Q: The target is a Streptophyta arsenate reductase (glutathione/glutaredoxin), possibly a single domain of it: MARRGVSYVSAAQLVSLARDPGVAIVDVRDEERSYDGHIAGSHHYASDTFADRMPDLAQVTAAKETLIFHCALSQVRGPTCARMFHDYLSDAKEDHELKNIMVLERGFNGWELSGRPVCRCKEAPCKGTCS

The starting minibinder is: NKKSKKELLRERNRRMRRNVIILASYFIENTDDPEQKEFFKGLKEKVKKMGDDESIDEIKRERRKYD

In silico complex, binder last:
């Protein structure tokens, strides 16, 4: 599936990127996050309210240089929300440090299948301290 | 000055319908797959015909075919 202006990262690359404090992970899954767990430190901006929550996301991530979006498989919700946010920032002219918007290939399901750690904390936002 | 539970649900349904339509429109404009494009065009048209008393849950289940 072709996604203009969006680059993809593997789960292995994400492990390294997630250690950078300038990187934020944006989970746009809906109810799946509560059932399946999540990537530690990720921000939950569910796709079914994403358009309304973009101004809040811009505030929360104003100091970030890289955002990595994902959904369950990263085929529709993740790439689409990433594109929407890119366009939102361009039109809104809000202050931001963002240089890259990326998508986690194969989404959360691929992350879990690759054997990488899953956090099940109930905190909002996740503090990233899960093992 | 608290809204009734029914009115809060109706507002939630309206908001969710708007967001699904926006998301579908973005996907349609950015996909090269004609089958997926037609699927989401159909989904979008179905959502446009829904009223405020209808939950979007079935639409979300249909959408999971591609998520």
């Amino acid at each position: 599936m072709a996604r203009r202006g969006v680059s993809y990262v593997s789960a292995a690359q994400l492990v390294s990127l997630a250690r950078d404090p300038g990187v934020a992970i944006v989970d746009v899954r809906d109810e799946e996050r509560s059932y399946d767990g999540h990537i530690a430190g990720s921000h939950h901006y569910a796709s079914d309210t994403f358009a309304d929550r973009m101004p809040d996301l811009a505030q929360v991530t104003a100091a970030k240089e890289t955002l990595i979006f994902h959904c369950a498989l990263s085929q529709v919700r993740g790439p689409t929300c990433a594109r929407m946010f890119h366009d939102y920032l361009s039109d809104a002219k809000e202050d931001h440090e963002l240089k890259n918007i990326m998508v986690l290939e194969r989404g959360f399901n691929g992350w879990e299948l690759s054997g990488r750690p899953v956090c099940r904390c109930k905190e909002a936002p996740c503090k990233g301290t899960c093992s | 000055n608290k809204k009734s539970k029914k009115e809060l649900l109706r507002e939630r349904n309206r908001r969710m319908r708007r967001n699904v339509i926006i998301l579908a429109s973005y996907f349609i404009e950015n996909t090269d797959d004609p089958e997926q494009k037609e699927f989401f065009k159909g989904l979008k048209e179905k959502v446009k015909k829904m009223g405020d008393d209808e939950s979007i849950d079935e639409i979300k289940r249909e959408r999971r075919k591609y998520d």

A: All structures and outcomes here are computer predictions, and none has been confirmed by experiment.

Q: What does F27K do in the binder's first helix?

A: The modelled interface deteriorates. Phenylalanine lies against the target's R3 and V76, while lysine keeps only V76. A positive, flexible side chain probably suits an arginine and a greasy valine less well than a ring does.

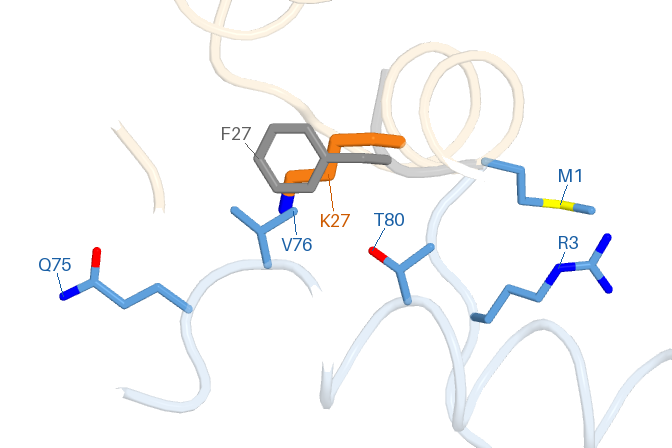
F27K near target R3, V76 and T80, with the old side chain gray, the new one orange and the target's residues blue. Each close-up shows one of several predicted models, with close polar atoms joined by dashes; the text follows the consensus of the predictions, so the two can differ.

Q: And D67A, at the binder's C-terminus?

A: The modelled interface is essentially unchanged. The salt bridge to target R77 goes, but alanine hydrogen-bonds to that arginine through its backbone and touches target L73. Elsewhere, binder D32 pairs with target R4. These gains may offset the loss, but the swap is not kept.

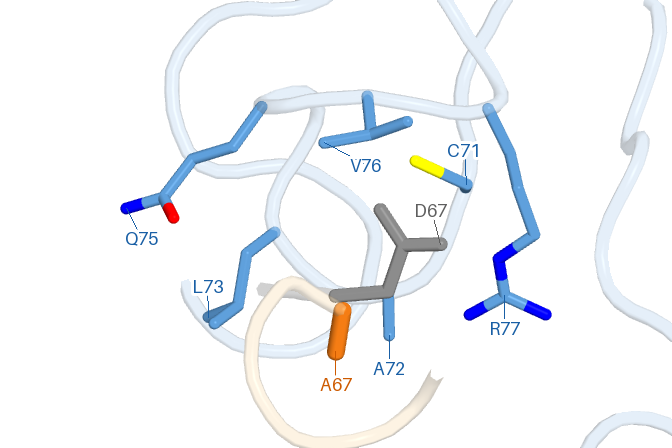
D67A beside target L73, V76 and R77.

Q: What about N30Y, in the first helix?

A: The modelled interface improves greatly. Asparagine only grazes the target's R3, R4 and R83, whereas tyrosine rests on R83 and hydrogen-bonds to target D87. Binder Y26 now reaches D87 too. A long aromatic side chain with a polar tip seems well matched to this charged stretch of helix. This mutant becomes the best design so far.

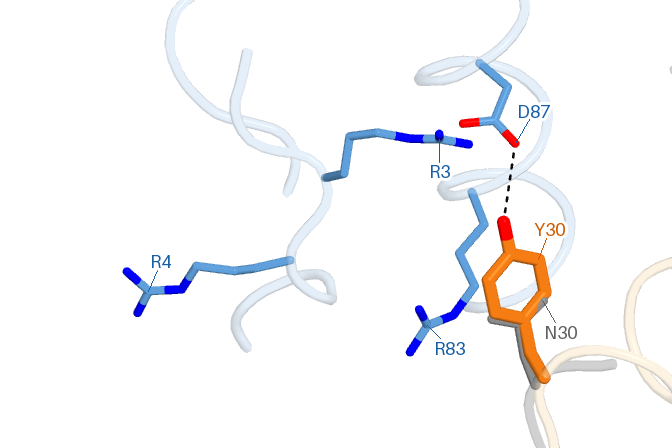
N30Y with target R3, R4, R83 and D87.

Q: How does P34E+I59L, in the second and third helices, compare with that?

A: It makes the modelled interface deteriorate. Neither position holds a lasting contact with the target, before or after. Binder N19 gains a hydrogen bond to the backbone of target D52, and binder D67 leaves target L73. These distant shifts offer no clear explanation, and neither swap can be singled out.

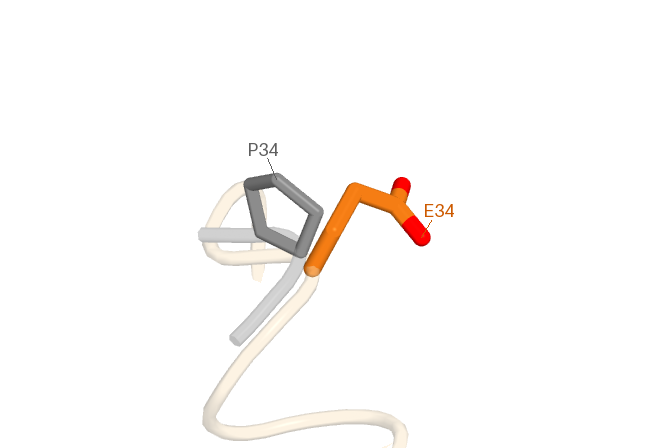
P34E, with no target residue near enough to draw.

Q: What happens with I56E, in the third helix?

A: The modelled interface deteriorates sharply, though neither side chain steadily touches the target. Binder I22, Y26 and K60 lose contacts with target A51, D87 and E31 respectively, while binder R63 and Y66 gain others. The binder may sit differently, but the cause is unclear.

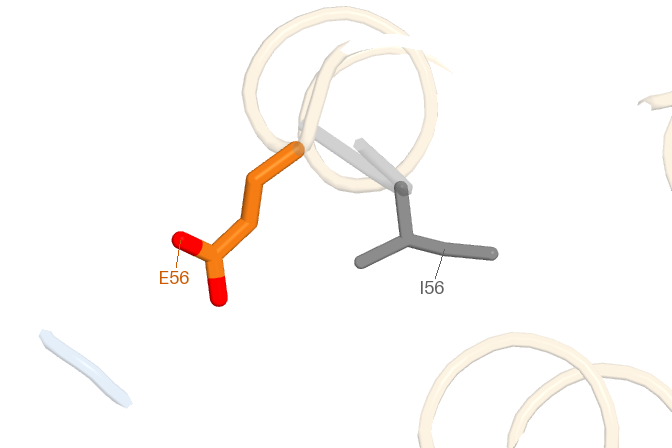
I56E, with no target residue within drawing range.

Q: And R63Y, further along that helix?

A: Here the modelled interface deteriorates. Arginine forms a salt bridge with target D30, despite lying near the positive target R77. Tyrosine rests on R77 but gives up the bridge, and binder Y26 slips off target T80. Pairing with the acid appears to be worth the nearby repulsion.

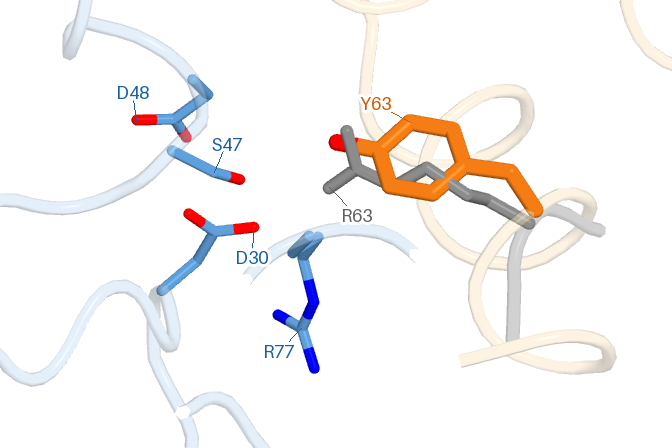
R63Y among target D30, D48 and R77.

Q: Does K41E, in the second helix, make a difference?

A: The modelled interface holds about level. Neither residue makes a steady target contact, which probably explains why reversing the charge matters so little. The lysine stays.

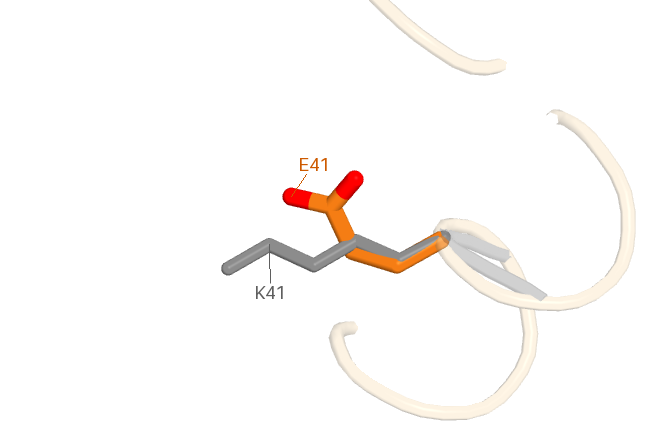
K41E, with no target residue close enough to show.

Q: What comes of L23Y+F40L, in the first and second helices?

A: The modelled interface deteriorates severely, and the prediction cannot place the binder with confidence. Beforehand, binder L23 sits against target S47 and T80, and binder F40 covers target V76. Tyrosine might crowd the first site, or leucine underfill the second, but the uncertain structure supports only guesses.

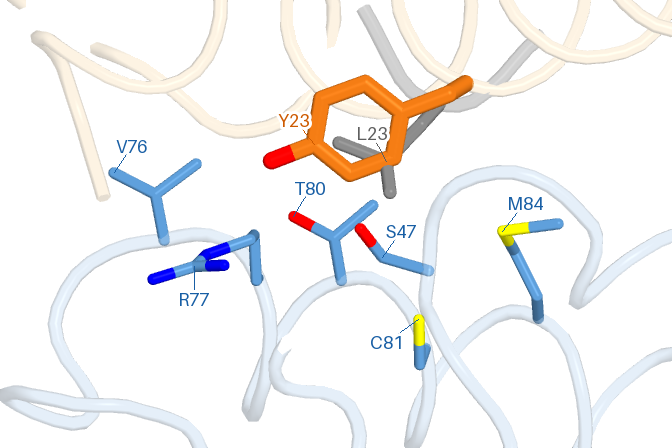
L23Y with target S47, T80, C81 and M84.

Q: And L23Q+D67S?

A: With this pair the modelled interface deteriorates markedly. Glutamine keeps leucine's contacts, adds target M84 and hydrogen-bonds to the backbone of target S47. Serine still touches target L73 but loses the backbone hydrogen bond there, the contact with target A72 and the bridge to target R77. A polar amide in a partly greasy site could be costly, as could the looser tail; the two effects cannot be separated.

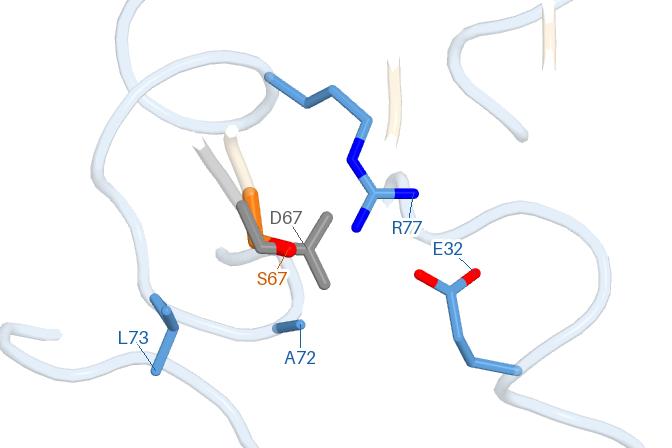
D67S beside target E32, A72, L73 and R77.

Q: What does K60A do in the third helix?

A: The modelled interface deteriorates a great deal. Lysine bridges the target's E31 and D48, and alanine reaches neither. This acidic patch seems to favor a long, positive partner.

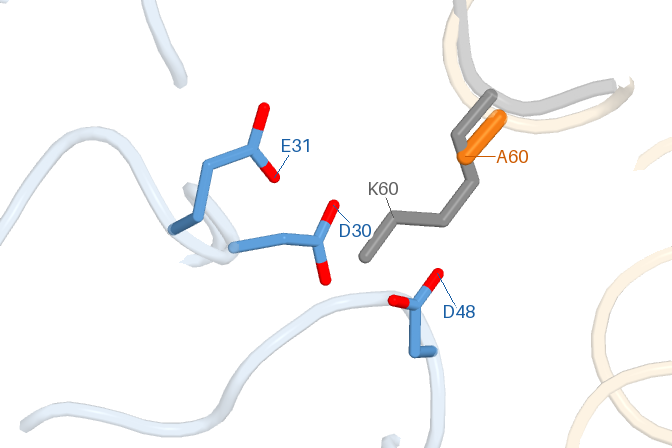
K60A facing target D30, E31 and D48.

Q: How does R18E, in the first helix, fare?

A: The modelled interface improves. Arginine's salt bridge to target D52 disappears, and glutamate makes no lasting contact. Binder N19 gains a hydrogen bond to the D52 backbone, but that bond also appears in mutants that deteriorate, so the contacts do not really explain the gain. R18E joins N30Y in the best design so far.

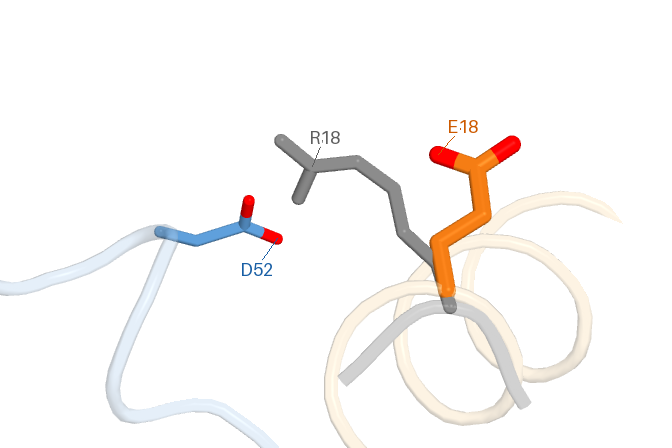
R18E near target D52.

Q: What about K60Y?

A: The modelled interface deteriorates steeply. Tyrosine touches target D48 but replaces neither salt bridge. Binder R64 picks up target E31, while binder M16 leaves D48 and binder N19 loses its hold on target T49 and the A51 backbone. Together with the alanine result, this suggests that bulk cannot stand in for charge here.

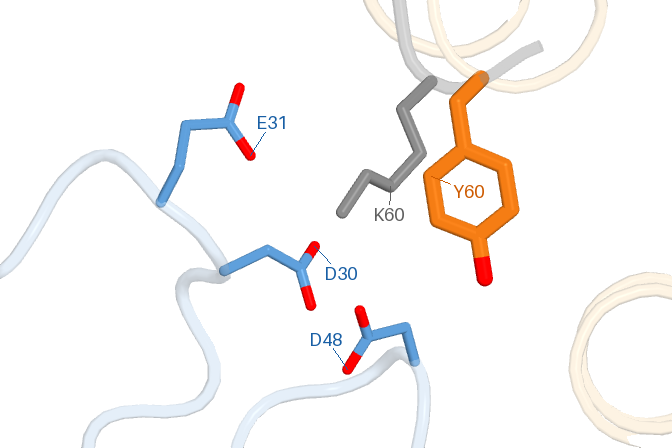
K60Y with target D30, E31 and D48.

Q: And Y26L+F40N?

A: The modelled interface deteriorates drastically, leaving the binder's placement uncertain. In the best design so far, Y26 spans the target's T80, R83, M84 and D87, hydrogen-bonding to the last, while F40 covers target V76. Losing both rings plausibly strips away much of the packing, though neither swap is tested alone.

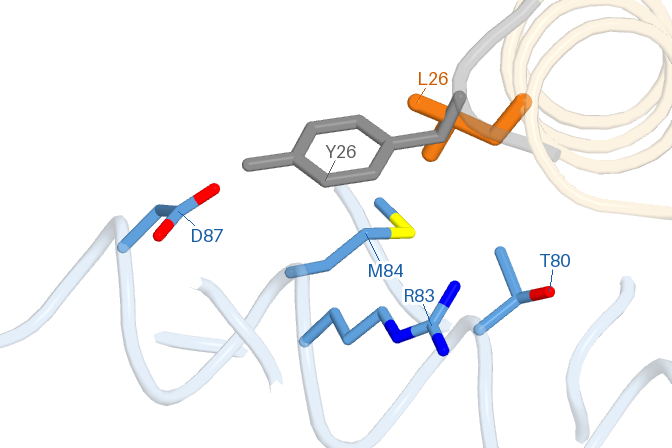
Y26L by target T80, R83, M84 and D87.

Q: What is the result of K46R+I56E, in the second and third helices?

A: This time the modelled interface improves. Neither new residue steadily touches the target, and the old isoleucine only brushes target D48. Binder R63 settles against target D30 and R77, and binder R64 takes over the bridge to target E31 from binder K60. Binder D57 moves away from the like-charged E31, and binder L23 leaves target S47.

The third helix may be seated more favorably. I56E alone is very harmful earlier, so the difference could lie in K46R, the R18E background or both. Both swaps carry forward into the best design so far.

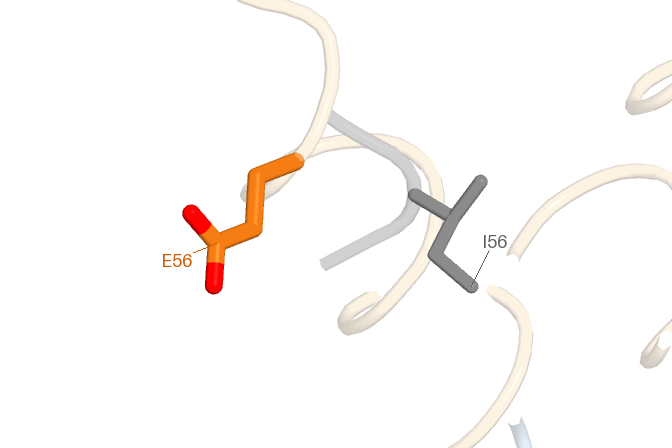
I56E with the old binder laid onto the new pose and no target residue near enough to draw.

Q: What follows from D67E?

A: The modelled interface deteriorates heavily. By now the aspartate hydrogen-bonds to the target's backbone from A72 through V76 and forms a salt bridge with target R77. Glutamate retains only a contact with L73. The charge is the same, so the extra carbon probably pushes the acid out of register with the loop. The earlier tolerance of alanine comes from a design without this network.

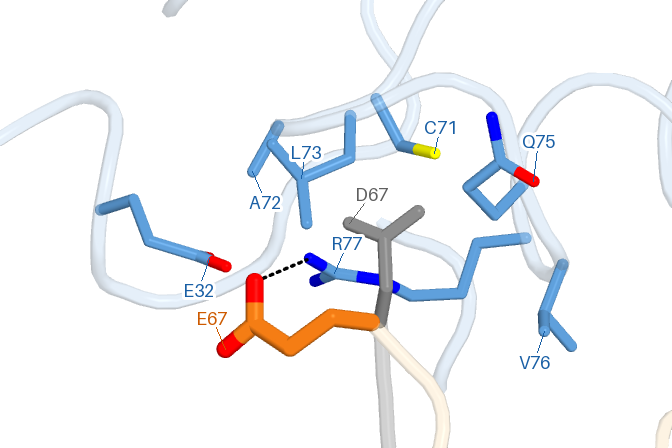
D67E with target C71, A72, L73, Q75, V76 and R77.

Q: And F27H+Y30N?

A: The modelled interface deteriorates by a wide margin. Histidine still meets target V76 and asparagine still meets target R83, though binder N19 loses packing against target D52. Both replacements are smaller and more polar, so they may cover the surface less well. That fits the earlier single swaps at these positions, without showing which matters more.

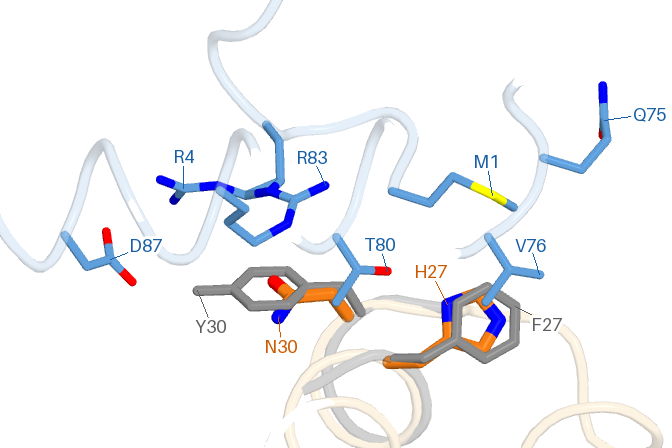
F27H+Y30N near target V76, T80, R83 and D87.

Q: What does R15K+R63K do, in the first and third helices?

A: Again the modelled interface deteriorates strongly. Binder R15 bridges target D52, which lysine scarcely reaches. At binder position 63, lysine keeps the bridge to target D30, trades target E32 for D48 and leaves target R77. Binder L23 also loses target M84. Arginine's reach and broad charged head may matter at either site.

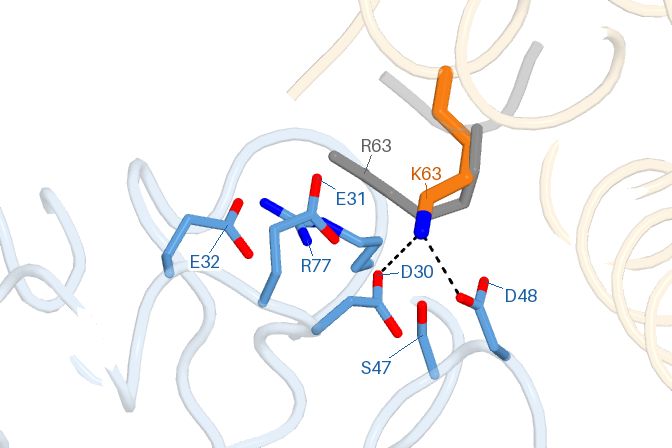
R63K among target D30, E32, D48 and R77.

Q: Which design comes out best overall?

A: The one carrying R18E+N30Y+K46R+I56E. Its modelled interface is greatly improved over the start and is confidently predicted.

Its sequence is: NKKSKKELLRERNRRMRENVIILASYFIEYTDDPEQKEFFKGLKERVKKMGDDESEDEIKRERRKYD

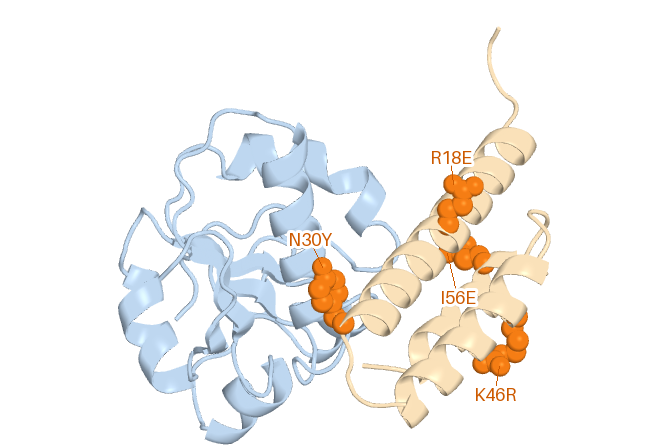
The final complex, with the target pale blue, the binder pale orange and the side chains that differ from the start as orange spheres.

Q: What does this target want from a binder?

A: The predictions favor aromatic and greasy side chains along the target surface from V76 to D87. Binder Y26 and Y30 lie against target R83, binder L23 meets target T80 and M84, and binder F27, F40 and Y66 gather around target V76. Tyrosine at 30 is the clearest single gain, while the evidence for 23, 26 and 40 comes only from paired swaps.

The target's acids favor positive partners: binder R15 for D52, binder R63 for D30 and E32, and binder R64 for E31. Binder K60 is costly to replace when it bridges E31 and D48, although it lacks steady contacts in the final structure. Short polar side chains suit the target's exposed backbone, with binder N19 at F50 to D52 and binder D67 at A72 to V76. Neither N19 nor R64 is tested by a swap.

The predictions argue against shrinking the aromatic residues or making them more polar, removing the charge at 60 or 63, exchanging both arginines at 15 and 63 for lysine, and lengthening D67. They also caution against assuming that every salt bridge helps, as R18E shows, or that a position without target contacts, such as 56, can be changed freely.